# Side-chain replacements in a minibinder against an LPS-assembly lipoprotein

The target was the LPS-assembly lipoprotein from Rhodobacterales.

Target sequence: MSSFNRRLFLTSAIAGFALAGCGFTPVHGPGGSAEGLRGAVTIAAPNDENGYAFVKRMEERLGRNLTAPYSLAYTITTRTEGVGVTPRQEITRTQVLGAVEFTVTSVATGEVIEKGTVSNFTSYSTEGSTVSTAAVERDANRRLMVLLADQITTRFLATFSGWSE

Starting binder sequence: MNEFEYGEYTVKYYRDDDGYYYFDIYDKETNDELASVSMPYEGETFEETFQRAFDFYENFVKPLQ

Modelled complex:
Amino acid sequence: MSSFNRRLFLTSAIAGFALAGCGFTPVHGPGGSAEGLRGAVTIAAPNDENGYAFVKRMEERLGRNLTAPYSLAYTITTRTEGVGVTPRQEITRTQVLGAVEFTVTSVATGEVIEKGTVSNFTSYSTEGSTVSTAAVERDANRRLMVLLADQITTRFLATFSGWSE
Amino acid sequence: MNEFEYGEYTVKYYRDDDGYYYFDIYDKETNDELASVSMPYEGETFEETFQRAFDFYENFVKPLQ
Repeated sequence: MSSFNRRLFLTSAIAGFALAGCGFTPVHGPGGSAEGLRGAVTIAAPNDENGYAFVKRMEERLGRNLTAPYSLAYTITTRTEGVGVTPRQEITRTQVLGAVEFTVTSVATGEVIEKGTVSNFTSYSTEGSTVSTAAVERDANRRLMVLLADQITTRFLATFSGWSE
Repeated sequence: MNEFEYGEYTVKYYRDDDGYYYFDIYDKETNDELASVSMPYEGETFEETFQRAFDFYENFVKPLQ
């Protein structure tokens, strides 16, 4: 009960979705913390459907550069779990859990610049229709890859200015 | 300030407008970031939401590391 009342400032740059209304600083503008991030990262090639969706979203956010000064390696793990089944088996939902372990390395020095793990999940309904279940599951996986990529790229927007120090 | 200690961890958090909490979990001794976990807010208490997020970290994310 009391843990919610402990008010500590968020010191991490990961809080990119919090808005103070009028007073934001454009991240991509001149003098922004992420100036130069576009094209700065070569993303490792994917080898499966989830990897393709993840990389597609990363490249939408970060641009594509095969010879960038930094490289990103990653490992994507997913697991599917059922949730909330009634005794009458009428309504069920399924969750797709995901985590991406990532490492940013300087190509010039081989030094690890940033590493971490992001995790998220999506859900989909399994009630009412069995014909479209594979398509719904594929869509849930795709949406999950977008969420994970956005968590990583939002973090990079906040940390990029420190990569060259 | 959105931060508290939980066992051997320091936890920083924020909430977005789409009904999600994000919990950034740090090792209290080294201050290394261990994981960032998202969890939907479903009208339950903050403590219940955090416990679901921590269970997700401990049972799914932590074993990958």

All structures and outcomes described here were computational predictions, and none was measured in an experiment.

## The binder's sheet and helix

The first mutant carried S36L, in strand 4 of the binder, where the serine had been hydrogen-bonded through its backbone to target T117 and S119. Predicted affinity fell, and the starting design remained the parent sequence. The mutant could not be placed reliably on the target. Leucine has the same backbone groups as serine, so its bulk may have hindered the close approach that strand pairing requires.

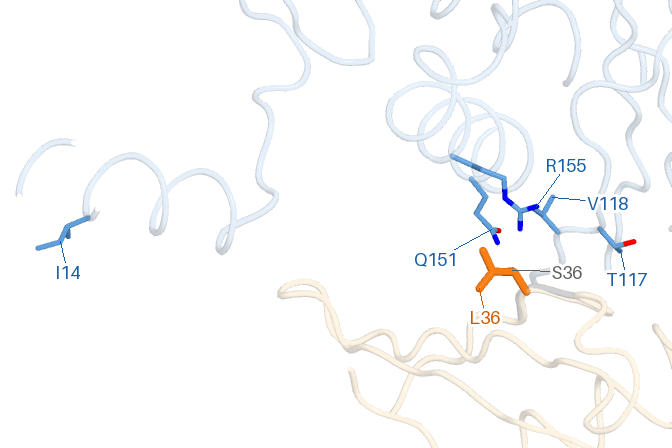
S36L near target T117, V118, Q151 and R155, with the old side chain in gray, the new one in orange and target residues in blue. The close-ups each come from a single predicted structure, whose polar contacts are dashed; only those that persist from model to model count as bonds in the text.

In the binder's helix, F56W enlarged a ring that had rested against target L97, S119 and N120. This mutant was a much poorer predicted binder. No dependable arrangement of the complex emerged, possibly because the space occupied by a phenyl ring could not take the wider indole.

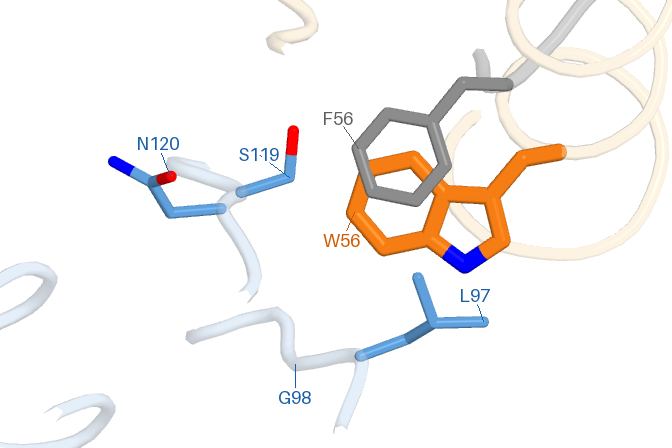
F56W beside target L97, G98, S119 and N120.

Y21L replaced a tyrosine in binder strand 3 that had made no consistent contact with the target. The predicted effect was negative, and the binding geometry became uncertain. Direct contacts did not explain this, although the tyrosine may have supported the binder's own fold.

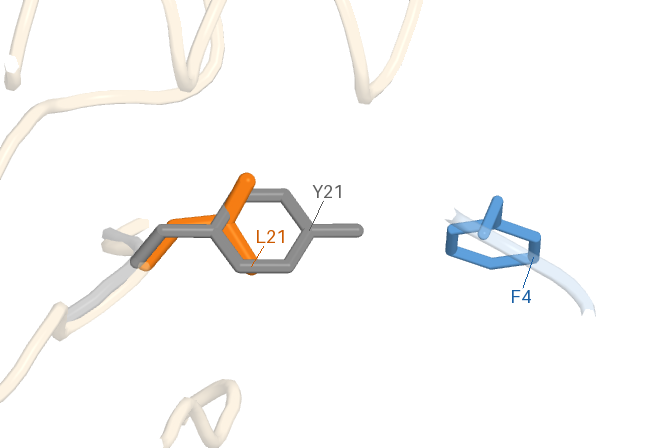
Y21L superimposed on the parent's pose, with target F4 drawn.

Near the end of the binder's helix, L64A shortened a side chain that had leaned on target T77. Predicted affinity fell sharply. The binder no longer had a well-defined position, which suggested that a methyl group was too short to maintain a useful nonpolar contact with the threonine.

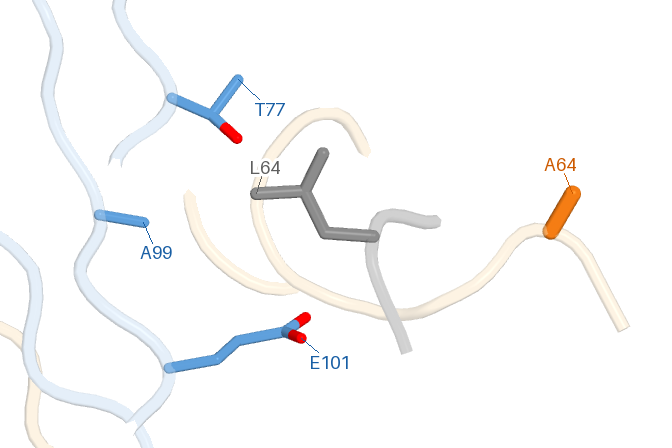
L64A superimposed on the parent's pose, near target T77, A99 and E101.

S38A removed a hydroxyl from binder strand 4. The serine had paired its backbone with that of target S119 and formed a hydrogen bond to target N120. The mutant was a much better predicted binder and became the parent sequence. The binder shifted on the target, with A38 keeping the backbone bond to S119 and now fitting against N120. A hydroxyl must shed water to enter an interface, and its hydrogen bond may not have repaid that cost here, whereas a small methyl group could sit snugly beside the paired strands.

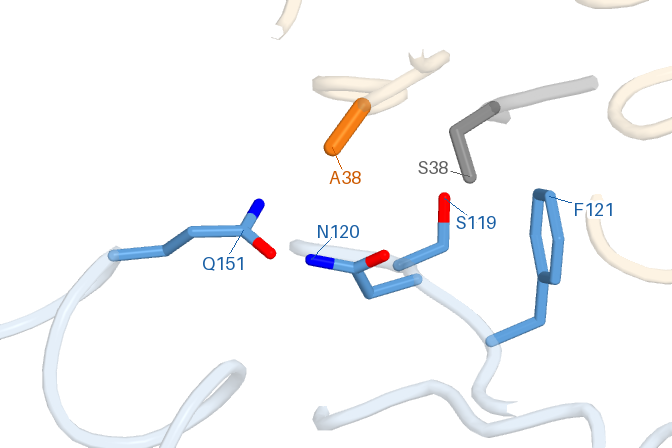
S38A among target S119, N120, F121 and Q151.

With A38 in place, Y14V altered a residue of binder strand 2 that had no persistent partner on the target. Predicted affinity was essentially unchanged, and the replacement was not kept. Although the binder moved, valine found no steady partner either, consistent with a position that contributed little to the interface.

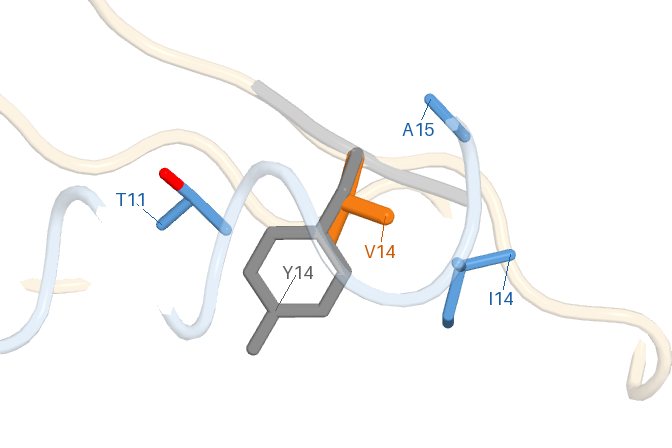
Y14V with the parent superimposed on the new pose, near target T11, I14 and A15.

F60M exchanged a ring for a flexible chain in the binder's helix, where phenylalanine had covered target T77, R79, L97, G98 and A99. The mutant was expected to be a far weaker binder, and its placement could not be established. Glycine and alanine leave a shallow surface on a sheet, which a flat, rigid ring probably covered better than methionine could.

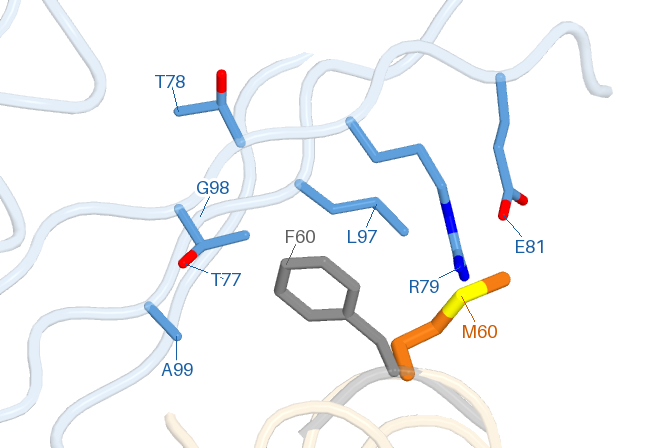
F60M superimposed on the parent's pose, over target T77, R79, L97, G98 and A99.

A38L enlarged the binder alanine that lay against target N120 and shared a backbone hydrogen bond with target S119. The predicted effect was strongly negative, so alanine stayed. No reliable complex was obtained. Taken with the serine result, this implied that nonpolar character was useful at position 38 only in a side chain small enough to let the strands meet.

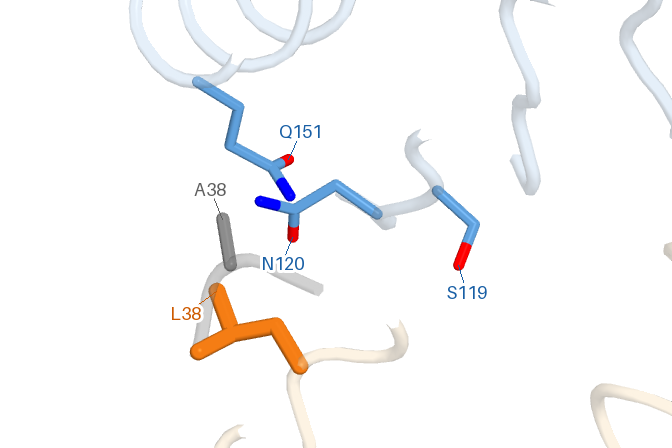
A38L beside target S119, N120 and Q151.

## The loop leading into strand 4

E33Y replaced a binder glutamate that had formed a salt bridge with target R155. Predicted affinity rose, and the sequence carrying S38A+E33Y became the parent. Y33 lay against target F102, G116 and R155 and formed a hydrogen bond to the backbone of target T117. The binder also repositioned and engaged T117 more fully, through a backbone hydrogen bond from binder L34 and close contacts from binder A35 and V61.

A tyrosine ring can lie along both aromatic and arginine side chains while its hydroxyl remains free for hydrogen bonding. This versatility, together with the longer strand pairing, probably outweighed the lost salt bridge.

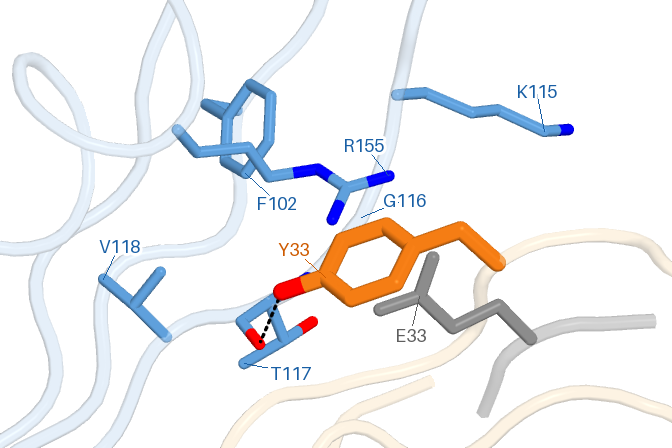
E33Y among target F102, G116, T117 and R155.

## Contacts from the helix and strand 3

F60Y added a hydroxyl to the binder ring that spanned target T77, R79, L97, G98 and A99. The result was a much poorer predicted binder. In the shifted complex, Y60 retained only R79 among those partners, and binder F56 lost contact with target N120. Aromaticity alone was evidently insufficient. The hydroxyl may have lacked room or a hydrogen-bonding partner, displacing the ring from its patch.

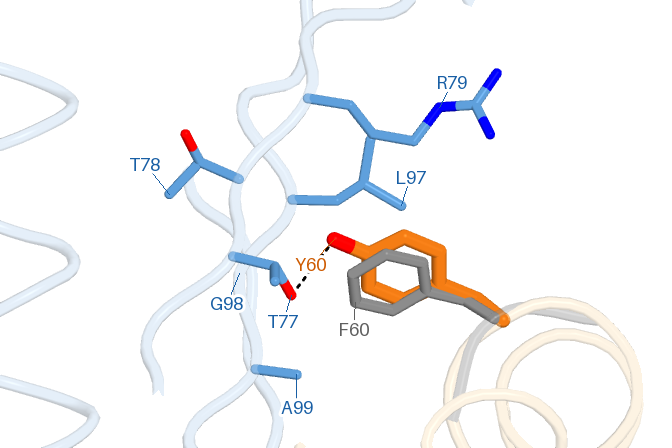
F60Y with the parent superimposed on the new pose, near target T77, R79, L97, G98 and A99.

In binder strand 3, Y22R put a positive charge in place of a tyrosine that, in the parent sequence, rested on target Q151. Predicted affinity fell steeply. The arginine merely grazed target T154, the binder moved, and binder A38 parted from target N120. The broad tyrosine ring may have braced the binder against the target's helix in a way that a flexible, charged chain could not.

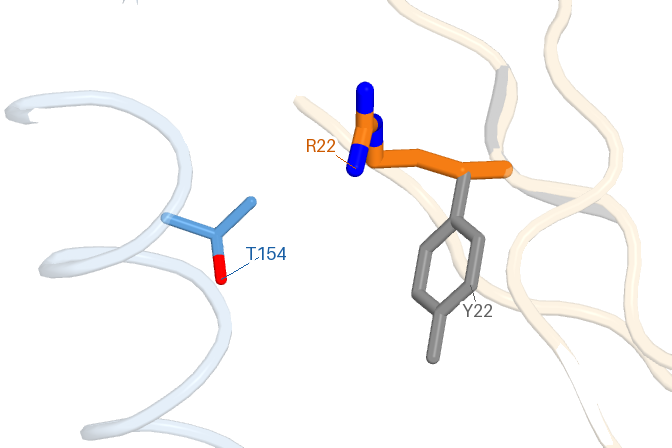
Y22R with the parent superimposed on the new pose, beside target T154.

V61I added one carbon to a residue of the binder's helix that touched target T117. This mutant was expected to be a much weaker binder. Isoleucine reached both T117 and S119 of the target, but binder F56 lost its contact with target N120. The extra bulk plausibly disturbed the seating of the helix, so that a local gain came at a cost elsewhere.

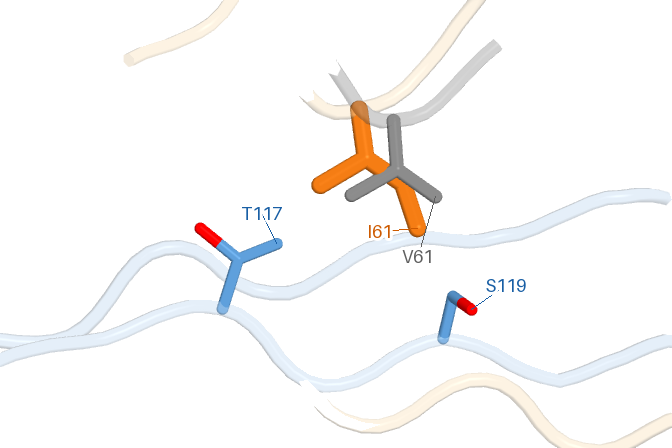
V61I beside target T117 and S119.

F60D introduced a short acidic side chain where the binder's phenylalanine had lain across target T77, R79 and L97 to A99. The predicted effect was strongly negative, and no trustworthy binding geometry remained. Any attraction to target R79 apparently failed to compensate for losing the ring and bringing a charge to a largely nonpolar patch.

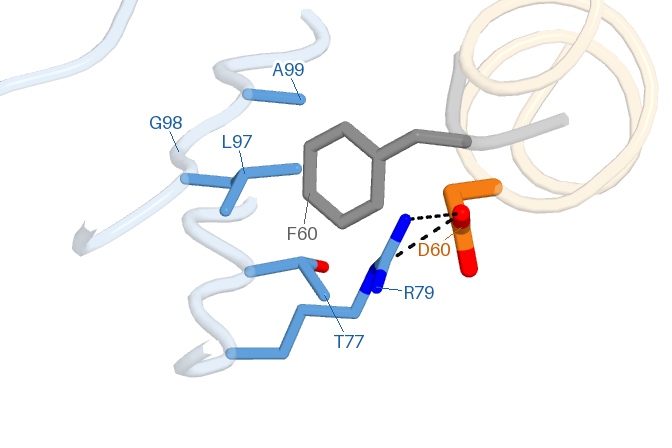
F60D over target T77, R79, L97, G98 and A99.

With L64F, an aromatic ring replaced the binder leucine that met target T77. Predicted affinity fell by a wide margin. Phenylalanine still touched T77, so the contacts offered no explanation, though a rigid ring may have fitted the site less well than the branched leucine.

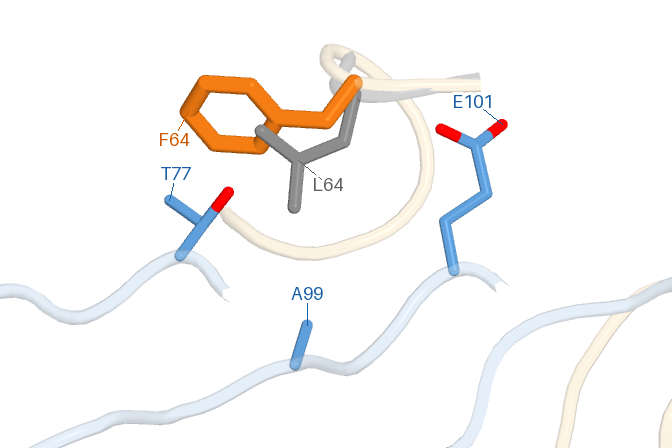
L64F near target T77, A99 and E101.

L64A was then made in the parent sequence containing S38A+E33Y, again trimming the leucine next to target T77. As in the starting design, it gave a far poorer predicted binder. This time a shifted complex was obtained, in which A64 had no lasting contact and binder Q65 had lost its hydrogen bond to target T117. Leucine therefore seemed to hold the end of the helix in place, with a reach and shape that neither alanine nor phenylalanine reproduced.

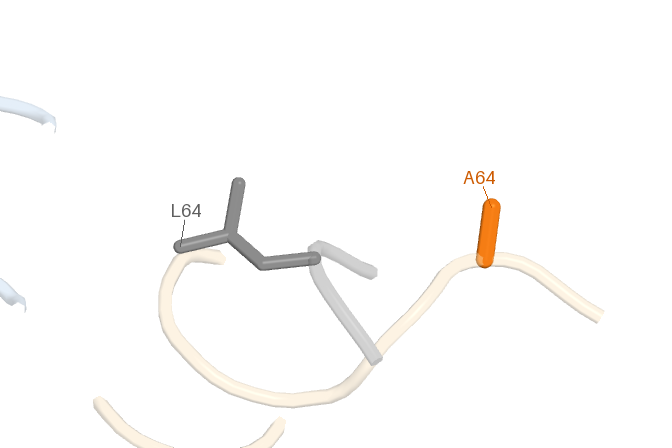
L64A with the parent superimposed on the new pose and no target residue near enough to be drawn.

## Around target T117

A35L enlarged an alanine in binder strand 4 that sat against target T117. The mutant was expected to be a considerably weaker binder. Leucine kept that contact, but the binder as a whole was displaced, perhaps because the larger side chain could not be accommodated in the parent's orientation.

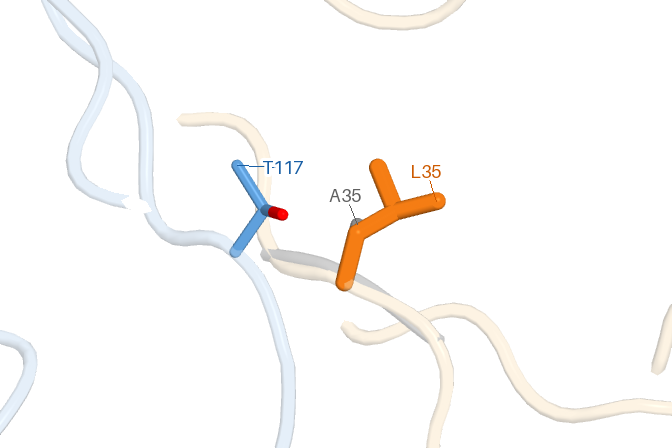
A35L with the parent superimposed on the new pose, beside target T117.

At the same binder position, A35T substituted a polar, branched residue for the alanine touching target T117. Predicted affinity fell sharply. The binder shifted, with threonine still against T117 and now also hydrogen-bonded to its backbone. Since both a polar and a nonpolar enlargement were unfavorable, size was the likeliest constraint, and the added hydrogen bond did not offset it.

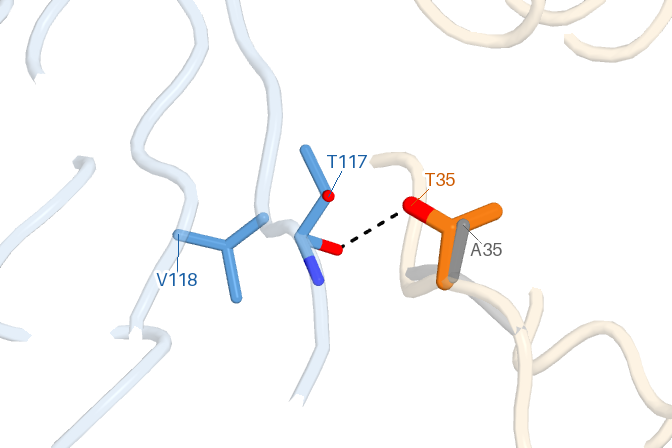
A35T with the parent superimposed on the new pose, near target T117 and V118.

V61L lengthened the binder's helical valine that contacted target T117 and moved its branch point outward. The predicted effect was large and negative. Leucine met target S119 instead, and binder Y20 gained a contact with target F121. However, binder M39, F56 and F60 lost their contacts with target F121, N120 and L97, respectively. Both enlargements of V61 thus separated F56 from N120, suggesting that valine was about as large as this site allowed.

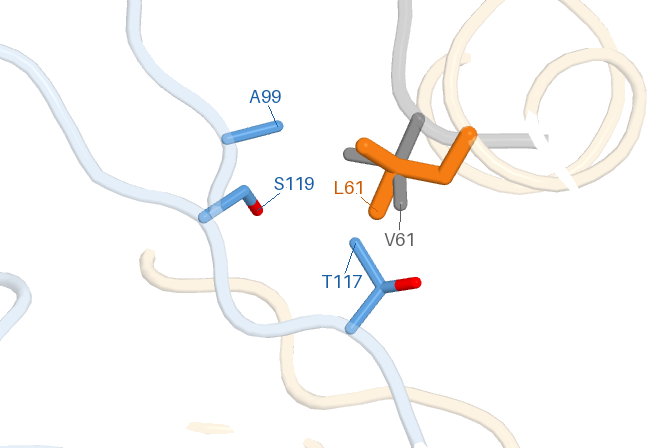
V61L among target A99, T117 and S119.

L34E placed a charge at the start of binder strand 4, where leucine had shared a backbone hydrogen bond with target T117. The predicted effect was roughly neutral, and the parent sequence was retained. The binder shifted, but glutamate made the same bond. This position probably acted mainly through its backbone, leaving the side chain comparatively free.

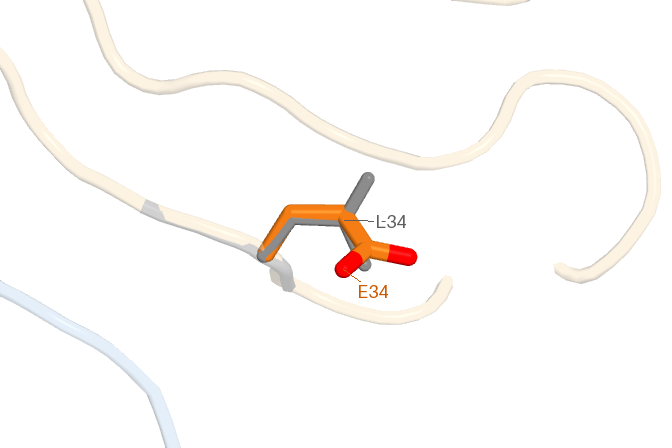
L34E with the parent superimposed on the new pose and no target residue within drawing range.

## The interface as a whole

The best design carried S38A+E33Y. It was a much better predicted binder than the starting design, and its interface was modelled with confidence.

Final binder sequence: MNEFEYGEYTVKYYRDDDGYYYFDIYDKETNDYLASVAMPYEGETFEETFQRAFDFYENFVKPLQ

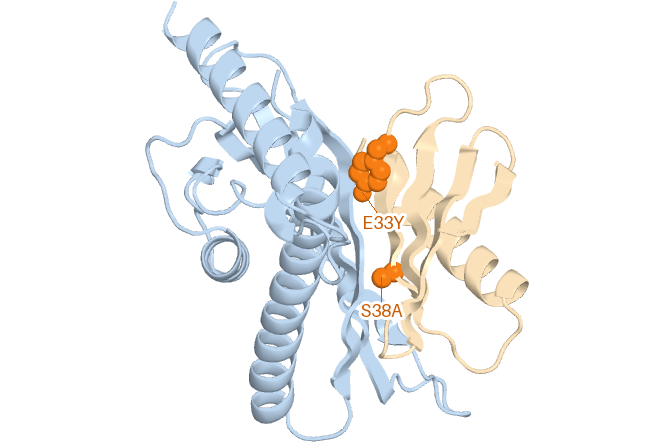
The whole final complex, with the target in pale blue, the binder in pale orange and the side chains introduced by S38A+E33Y as orange spheres.

The predictions favored a binder that paired a strand with target T117 and S119, using the backbones of binder residues 34, 36 and 38. Small side chains suited this strand: alanine at 35 and 38, and serine at 36. Leucine was unfavorable at each of these three positions, as was threonine at 35, whereas position 34 tolerated glutamate. Just beyond, binder M39 and P40 rested on target F121.

Flanking the strand, tyrosine was preferred to the charged alternatives examined, both at binder position 33, against target F102, G116 and R155, and at position 22, against target Q151. Binder Y21 was worth keeping despite its lack of a steady contact, while Y14 could give way to valine.

On the binder's helix, the predictions favored closely matched nonpolar shapes: phenylalanine at 56 against target L97, S119 and N120, phenylalanine at 60 over the patch around target G98, valine at 61 against target T117, and leucine at 64 against target T77. They argued against enlarging any of these, shortening L64, or making position 60 flexible or polar. Throughout the interface, they disfavored adding bulk at closely fitted sites, even when it brought a new contact or hydrogen bond.